Scientist: The target is the Cupin 2 conserved barrel domain-containing protein from Alteromonadales.

Target sequence: MPCNQLNKGLGRFGIKYLAVLLAMFVSVSGAKPKLGSKEILLDNDKVQIVRLSYPVGTESGMHKLDYANRAVYFVKGGKLELVYADPQKASMVLVVEDGAASLQLAVEHNVKNIGDTEIVIIETEIK

Starting minibinder: QQQQQQISIYDMDAMTEEEIKQRMAEALQNGRQVMFIPPAKKRSPEERIDIITRLAIEVVEEQ

Predicted starting complex, target first:
Amino acid sequence: MPCNQLNKGLGRFGIKYLAVLLAMFVSVSGAKPKLGSKEILLDNDKVQIVRLSYPVGTESGMHKLDYANRAVYFVKGGKLELVYADPQKASMVLVVEDGAASLQLAVEHNVKNIGDTEIVIIETEIK
Amino acid sequence: QQQQQQISIYDMDAMTEEEIKQRMAEALQNGRQVMFIPPAKKRSPEERIDIITRLAIEVVEEQ
Repeated sequence: MPCNQLNKGLGRFGIKYLAVLLAMFVSVSGAKPKLGSKEILLDNDKVQIVRLSYPVGTESGMHKLDYANRAVYFVKGGKLELVYADPQKASMVLVVEDGAASLQLAVEHNVKNIGDTEIVIIETEIK
Repeated sequence: QQQQQQISIYDMDAMTEEEIKQRMAEALQNGRQVMFIPPAKKRSPEERIDIITRLAIEVVEEQ
């Protein structure tokens, strides 16, 4: 019979385990995703330019941009996971260097910072 | 294995503006992303943002 690791604590201080379980339960039940931040730098007839900041462990939230095309510039790169609203589209992991730039089509997705550094993006929505 | 087959990657400092616009236009026509990696040359982030943003706007307007 394997020694019951649960019994070595004598069970009489289940308060320790109960507190851990309650903290885990509350954390899971009430946890909300940590969101990055968005600052509008310019908005005119042709473009909207924003700065996006994703501290470690933050995400954009599922969203779809209003405009068909955007230019994306990585002021600070990092490791991203792109999760698409389309369930048939697999998520994509992307490792991006500082200074990389991209032209992208609109898509409904959630951008997650899964790396260990802050990610900072200048994004230009092209109207 | 890598999930980047929908992304074309180019070195922008090895390209003329016309070449950059051509790759942008091709990406838009094919529904793909295009990415321009940072060059070894010393352009400021502001200069790179300005160039890429201007060219992207031109390409989109020309479509």

Every structure and outcome here is computed, and none rests on a binding measurement.

What do K21E, P38A and S44T do together?

Colleague: They are predicted to impair binding greatly. In the starting design, loop residue P38 rests against the target's G99, while K21 and S44 make no lasting contact. The variant has no reliable pose. Losing proline's rigidity could matter, but the three effects cannot be separated.

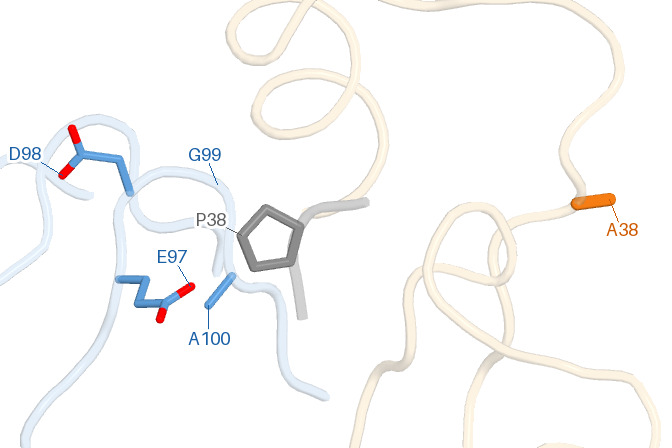
P38A near target E97, D98, G99 and A100, overlaid on the earlier pose, with the old side chain gray, the new one orange and target residues blue. These views use one predicted model apiece and draw its polar contacts as dashes; the text goes by what most predictions agree on, which may be fewer bonds.

Scientist: What about Q5N, in the binder's N-terminal loop?

Colleague: Predicted binding is essentially unchanged. Neither amide side chain holds a contact with the target, though the binder's M35 loses touch with target A100. The starting design remains the incumbent.

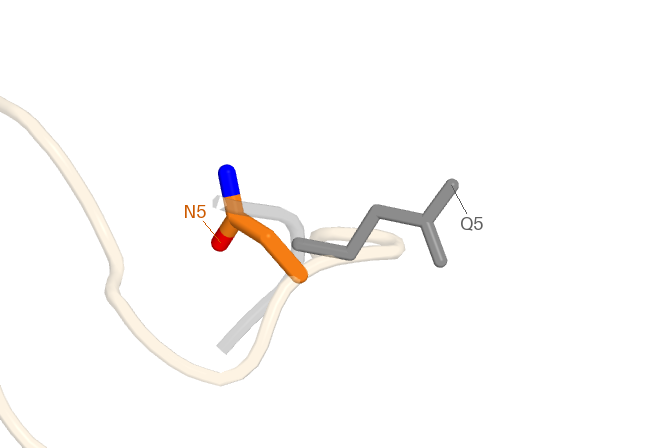
Q5N, with no target residue near enough to draw.

Scientist: And V60Y, in the second helix?

Colleague: That replacement is predicted to impair binding. V60 lies against the target's N69 and I126. Tyrosine may be too bulky there, though the variant's placement is too uncertain to show it.

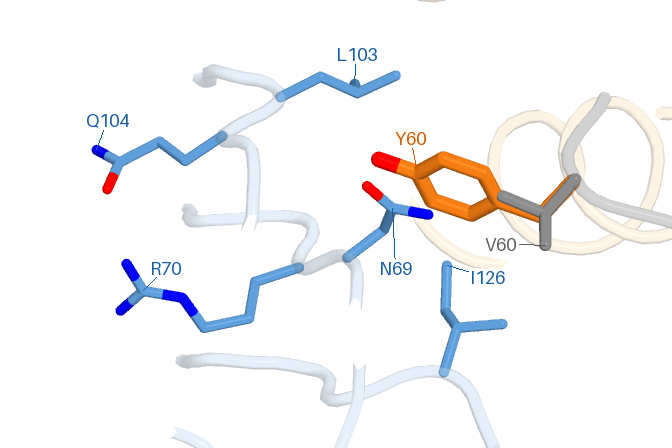
V60Y with target N69, R70, L103, Q104 and I126.

Scientist: How do F36W, I49T and I52L fare?

Colleague: The combination is predicted to impair binding. In the incumbent, strand residue F36 forms a backbone hydrogen bond with target A101. From the second helix, I49 meets target Y73 and I122, and I52 meets A101. Threonine would offer less nonpolar surface and the other replacements alter shape, but no dependable pose emerges and none can be singled out.

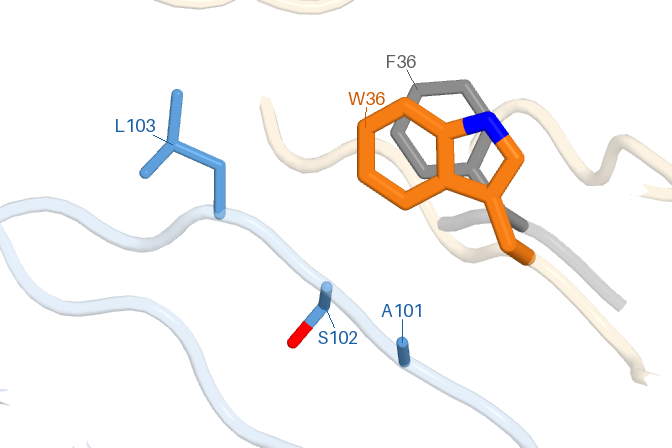
F36W with target A101, S102 and L103.

Scientist: What happens with I57D?

Colleague: It is predicted to impair binding. I57, also in the second helix, sits against the target's V47 and I126. The variant cannot be placed with confidence, but a carboxylate would probably lose water beside those hydrocarbon side chains and gain little in return.

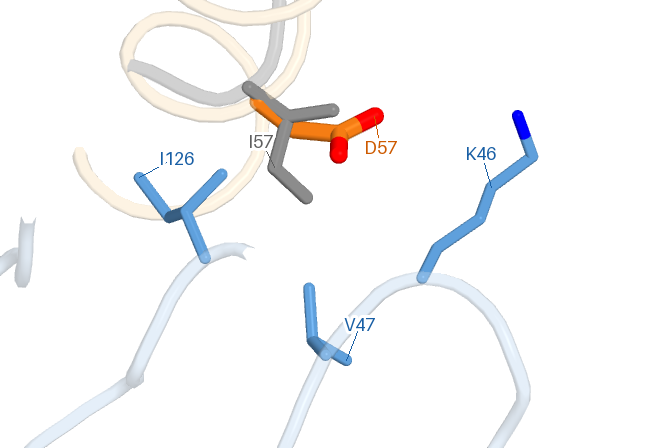
I57D with target K46, V47 and I126.

Scientist: And Q33N, V34S and A56K together?

Colleague: They are predicted to impair binding severely. The binder's Q33 touches target Q104, while V34 pairs its backbone with target L103 and also leans on that residue. Binder A56 only grazes target A71, L103 and I126. Serine might weaken the strand, and lysine would bring charge into nonpolar surroundings, but with no trustworthy pose these remain guesses.

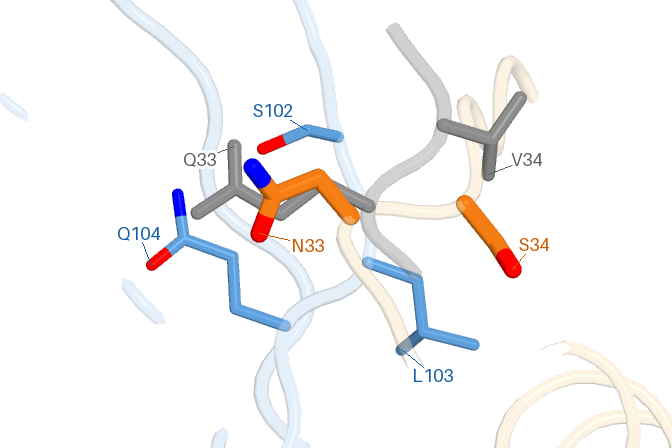
Q33N and V34S with target S102, L103 and Q104.

Scientist: What does M24E do in the first helix?

Colleague: This replacement alone is predicted to impair binding greatly. M24 lies on the target's L103, and with glutamate the complex has no well-defined arrangement. I infer that covering this leucine calls for a nonpolar side chain.

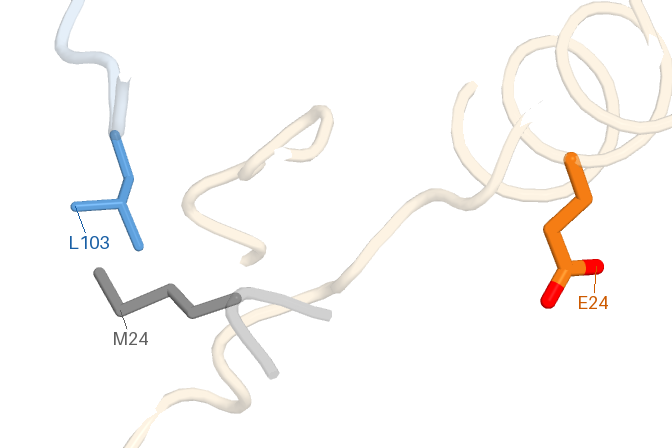
M24E with target L103, the variant overlaid on the earlier pose.

Scientist: What about I52F?

Colleague: It is predicted to improve binding greatly. Isoleucine contacts target A101, whereas phenylalanine reaches A71 and S102 as well. These small target side chains plausibly leave room that a broad aromatic ring fills better. The binder's I7 also picks up target M92. This variant becomes the incumbent.

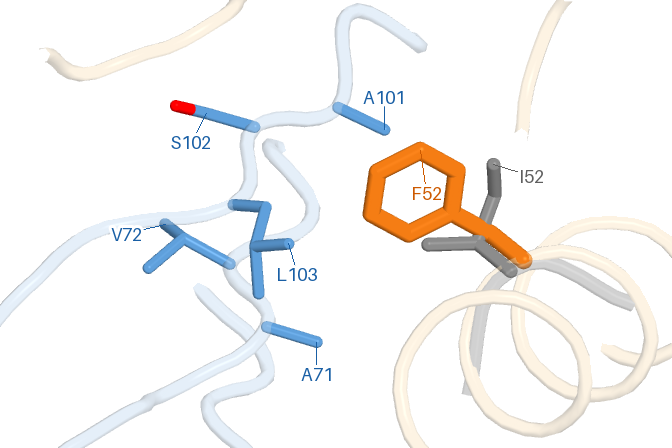
I52F with target A71, V72, A101, S102 and L103.

Scientist: How does Q5N behave on that background?

Colleague: It leaves predicted binding about the same. N5 touches target K89, where glutamine had no stable partner, but the contact brings no evident benefit. The incumbent stays.

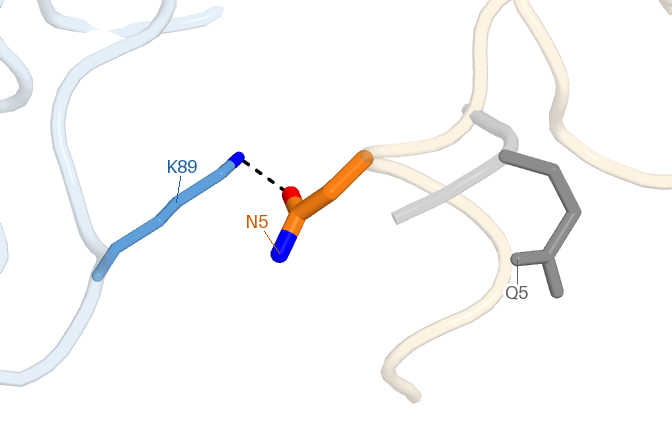
Q5N with target K89, the old binder overlaid on the new pose.

Scientist: And I37N, in the loop after the binder's third strand?

Colleague: This one is predicted to improve binding. I37 only brushes target E97, and N37 has no persistent contact. Elsewhere, the binder's L28 gains target N69. A polar residue may suit a position that is probably exposed to water, though the contacts offer no clear explanation. I37N joins I52F in the incumbent.

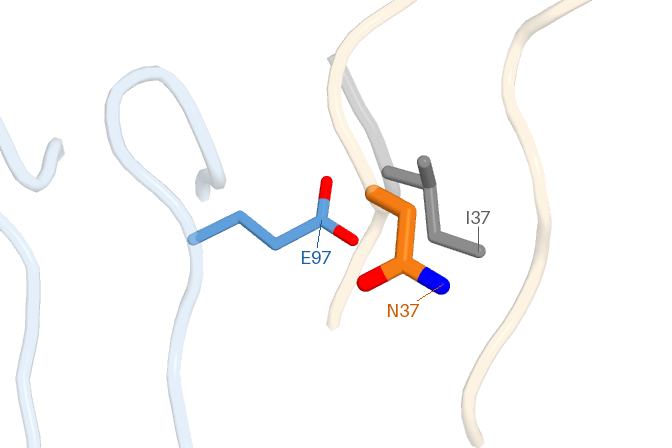
I37N with target E97.

Scientist: What does G31A do?

Colleague: It is predicted to impair binding sharply. Both glycine and alanine just skim target L105 from this loop. The binder's L28 loses target N69 and its I57 gains target V47, which hardly explains so large an effect. Perhaps the loop needs a backbone conformation that glycine adopts more easily.

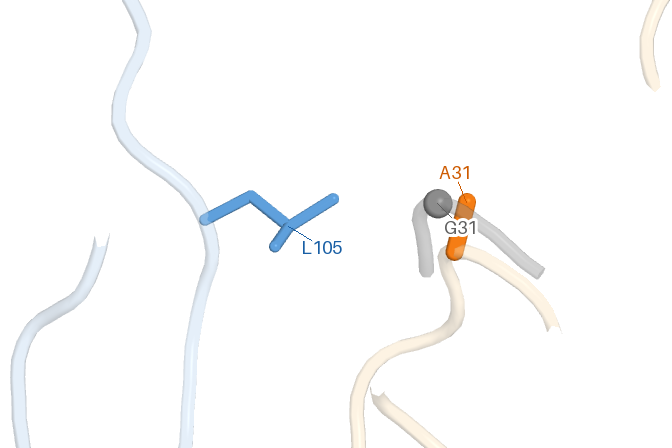
G31A with target L105.

Scientist: And Q5N, with N37 and F52 in place?

Colleague: Predicted binding is much the same as the incumbent's. N5 gains contact with target K89 and M92, while the binder's L28 loses target N69. The replacement is not kept.

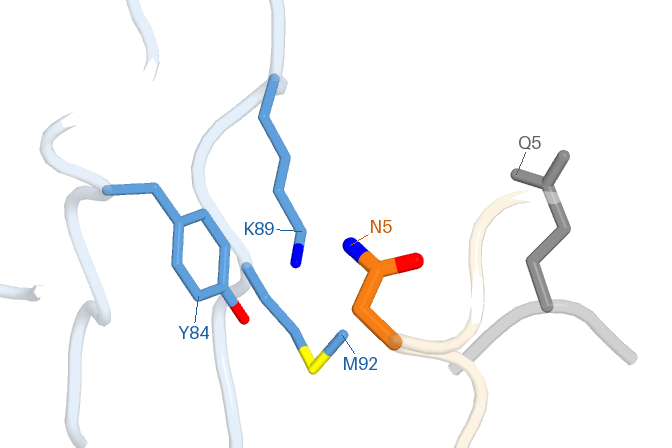
Q5N with target Y84, K89 and M92, the old binder overlaid on the new pose.

Scientist: What comes of M24L, P45E and A56M?

Colleague: Together they are predicted to impair binding greatly. The binder's L24 keeps methionine's contact with target L103. E45 presses on target Y73, which proline hardly reached, and M56 settles against target L103 and I126, which alanine only grazed. Binder Q33 loses target Q104. Crowding at position 56 is one possible cause, but no replacement is isolated.

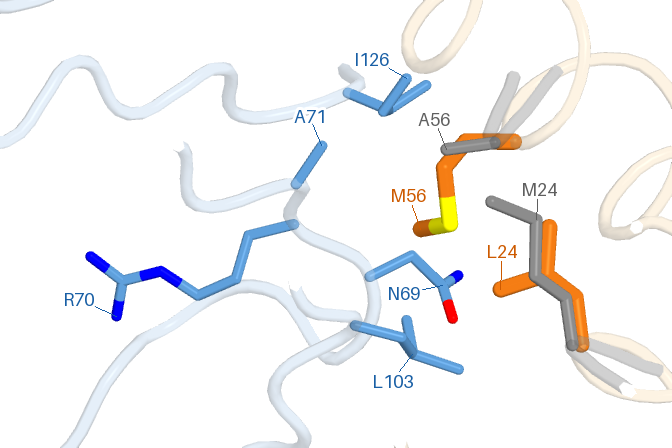
A56M and M24L with target N69, R70, A71, L103 and I126.

Scientist: How about Q33L, A56F and E61S?

Colleague: This variant is predicted to impair binding by a wide margin. F56 spreads across target N69, R70, A71, L103, T124 and I126. However, L33 trades glutamine's contact with target Q104 for glancing ones, and S61 gives up glutamate's salt bridge to target K46. The binder's F36 gains side contact with target A101, but its I7 loses target L94, and its V34 and F52 lose a hydrogen bond and a contact, respectively, with target S102. The new ring may wedge the surfaces apart, although the other replacements could be responsible.

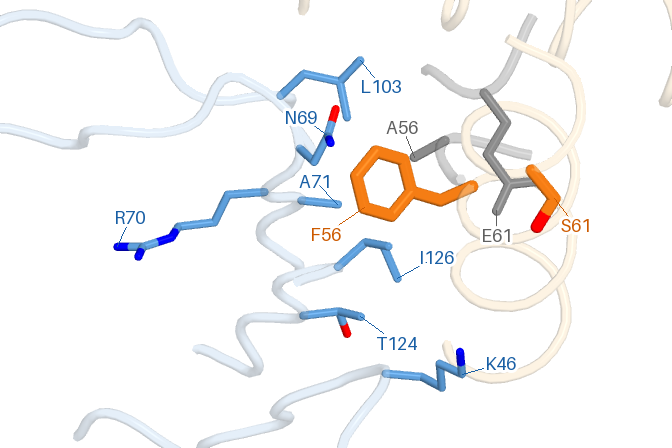
A56F and E61S with target K46, N69, R70, A71, L103, T124 and I126.

Scientist: And S8V, L28Y and F52I?

Colleague: They are predicted to impair binding heavily. Binder position 8 stays clear of the target. Y28 keeps leucine's contacts with target N69, L103 and L105, adding a hydrogen bond to N69. I52 retains target A101 but loses A71 and S102. The binder's M35 and F36 gain contacts around target A101, yet its V34 unpairs from target L103 and its Q33 leaves target Q104. Removing F52 probably contributes, given its earlier effect alone, but the share of Y28 is unknown.

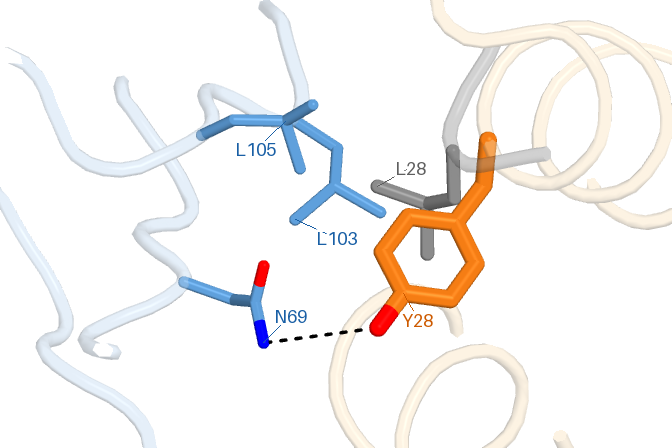
L28Y with target N69, L103 and L105.

Scientist: What do Q5N, Q6G and V34I do?

Colleague: They are predicted to improve binding. Unlike the unengaged Q5, N5 rests on target M92 and hydrogen-bonds to the backbone of V93. G6, like Q6, has no regular partner. I34 preserves valine's backbone hydrogen bonds with target S102 and L103, though it no longer leans on L103. The binder's Q4 gains target L94 and a hydrogen bond to the V95 backbone, and its Q33 bonds to target S102. Glycine may let the N-terminus settle along that target strand, but Q5N alone was neutral and neither other replacement is isolated. All three are kept.

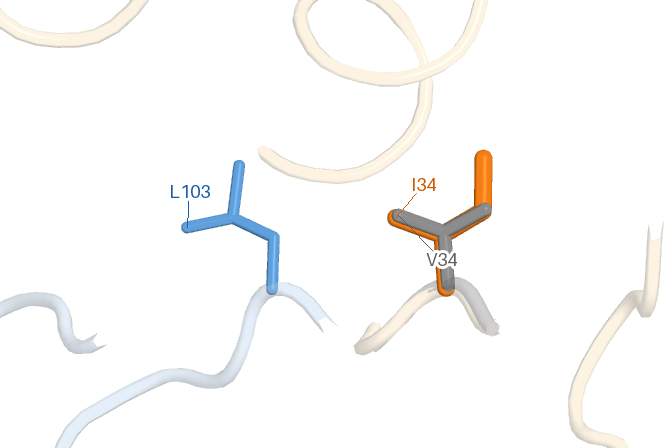
V34I with target L103, the old binder overlaid on the new pose.

Scientist: Which design is best overall?

Colleague: That one, carrying Q5N, Q6G, V34I, I37N and I52F. It is predicted to bind far better than the start, with a confidently modelled interface.

Final sequence: QQQQNGISIYDMDAMTEEEIKQRMAEALQNGRQIMFNPPAKKRSPEERIDIFTRLAIEVVEEQ

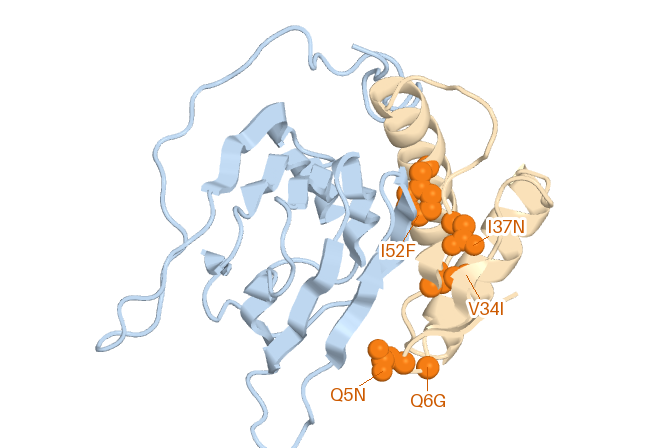
The final complex, with the target pale blue, the binder pale orange and side chains that differ from the start as orange spheres.

Scientist: So what does this target want from a binder?

Colleague: The predictions favor a strand that pairs with target A101 to L103 through binder positions 34 and 36, with valine or isoleucine at 34. Around it they favor nonpolar side chains: M24 and L28 over target L103, I49 against Y73 and I122, and I57 and a compact V60 against I126. The clearest gain is phenylalanine at binder position 52, over target A71, A101 and S102. At the margins, they favor polar N37 and retaining G31, and the best design's N-terminal amides bond to the backbone of target V93 and V95.

They disfavor acidic residues at binder positions 24 and 57, tyrosine at 60 and alanine at 31. Keeping A56 small also looks prudent, although every larger residue there came with other replacements. Extra contacts alone do not ensure better predicted binding, particularly when the strand's hydrogen bonds are lost.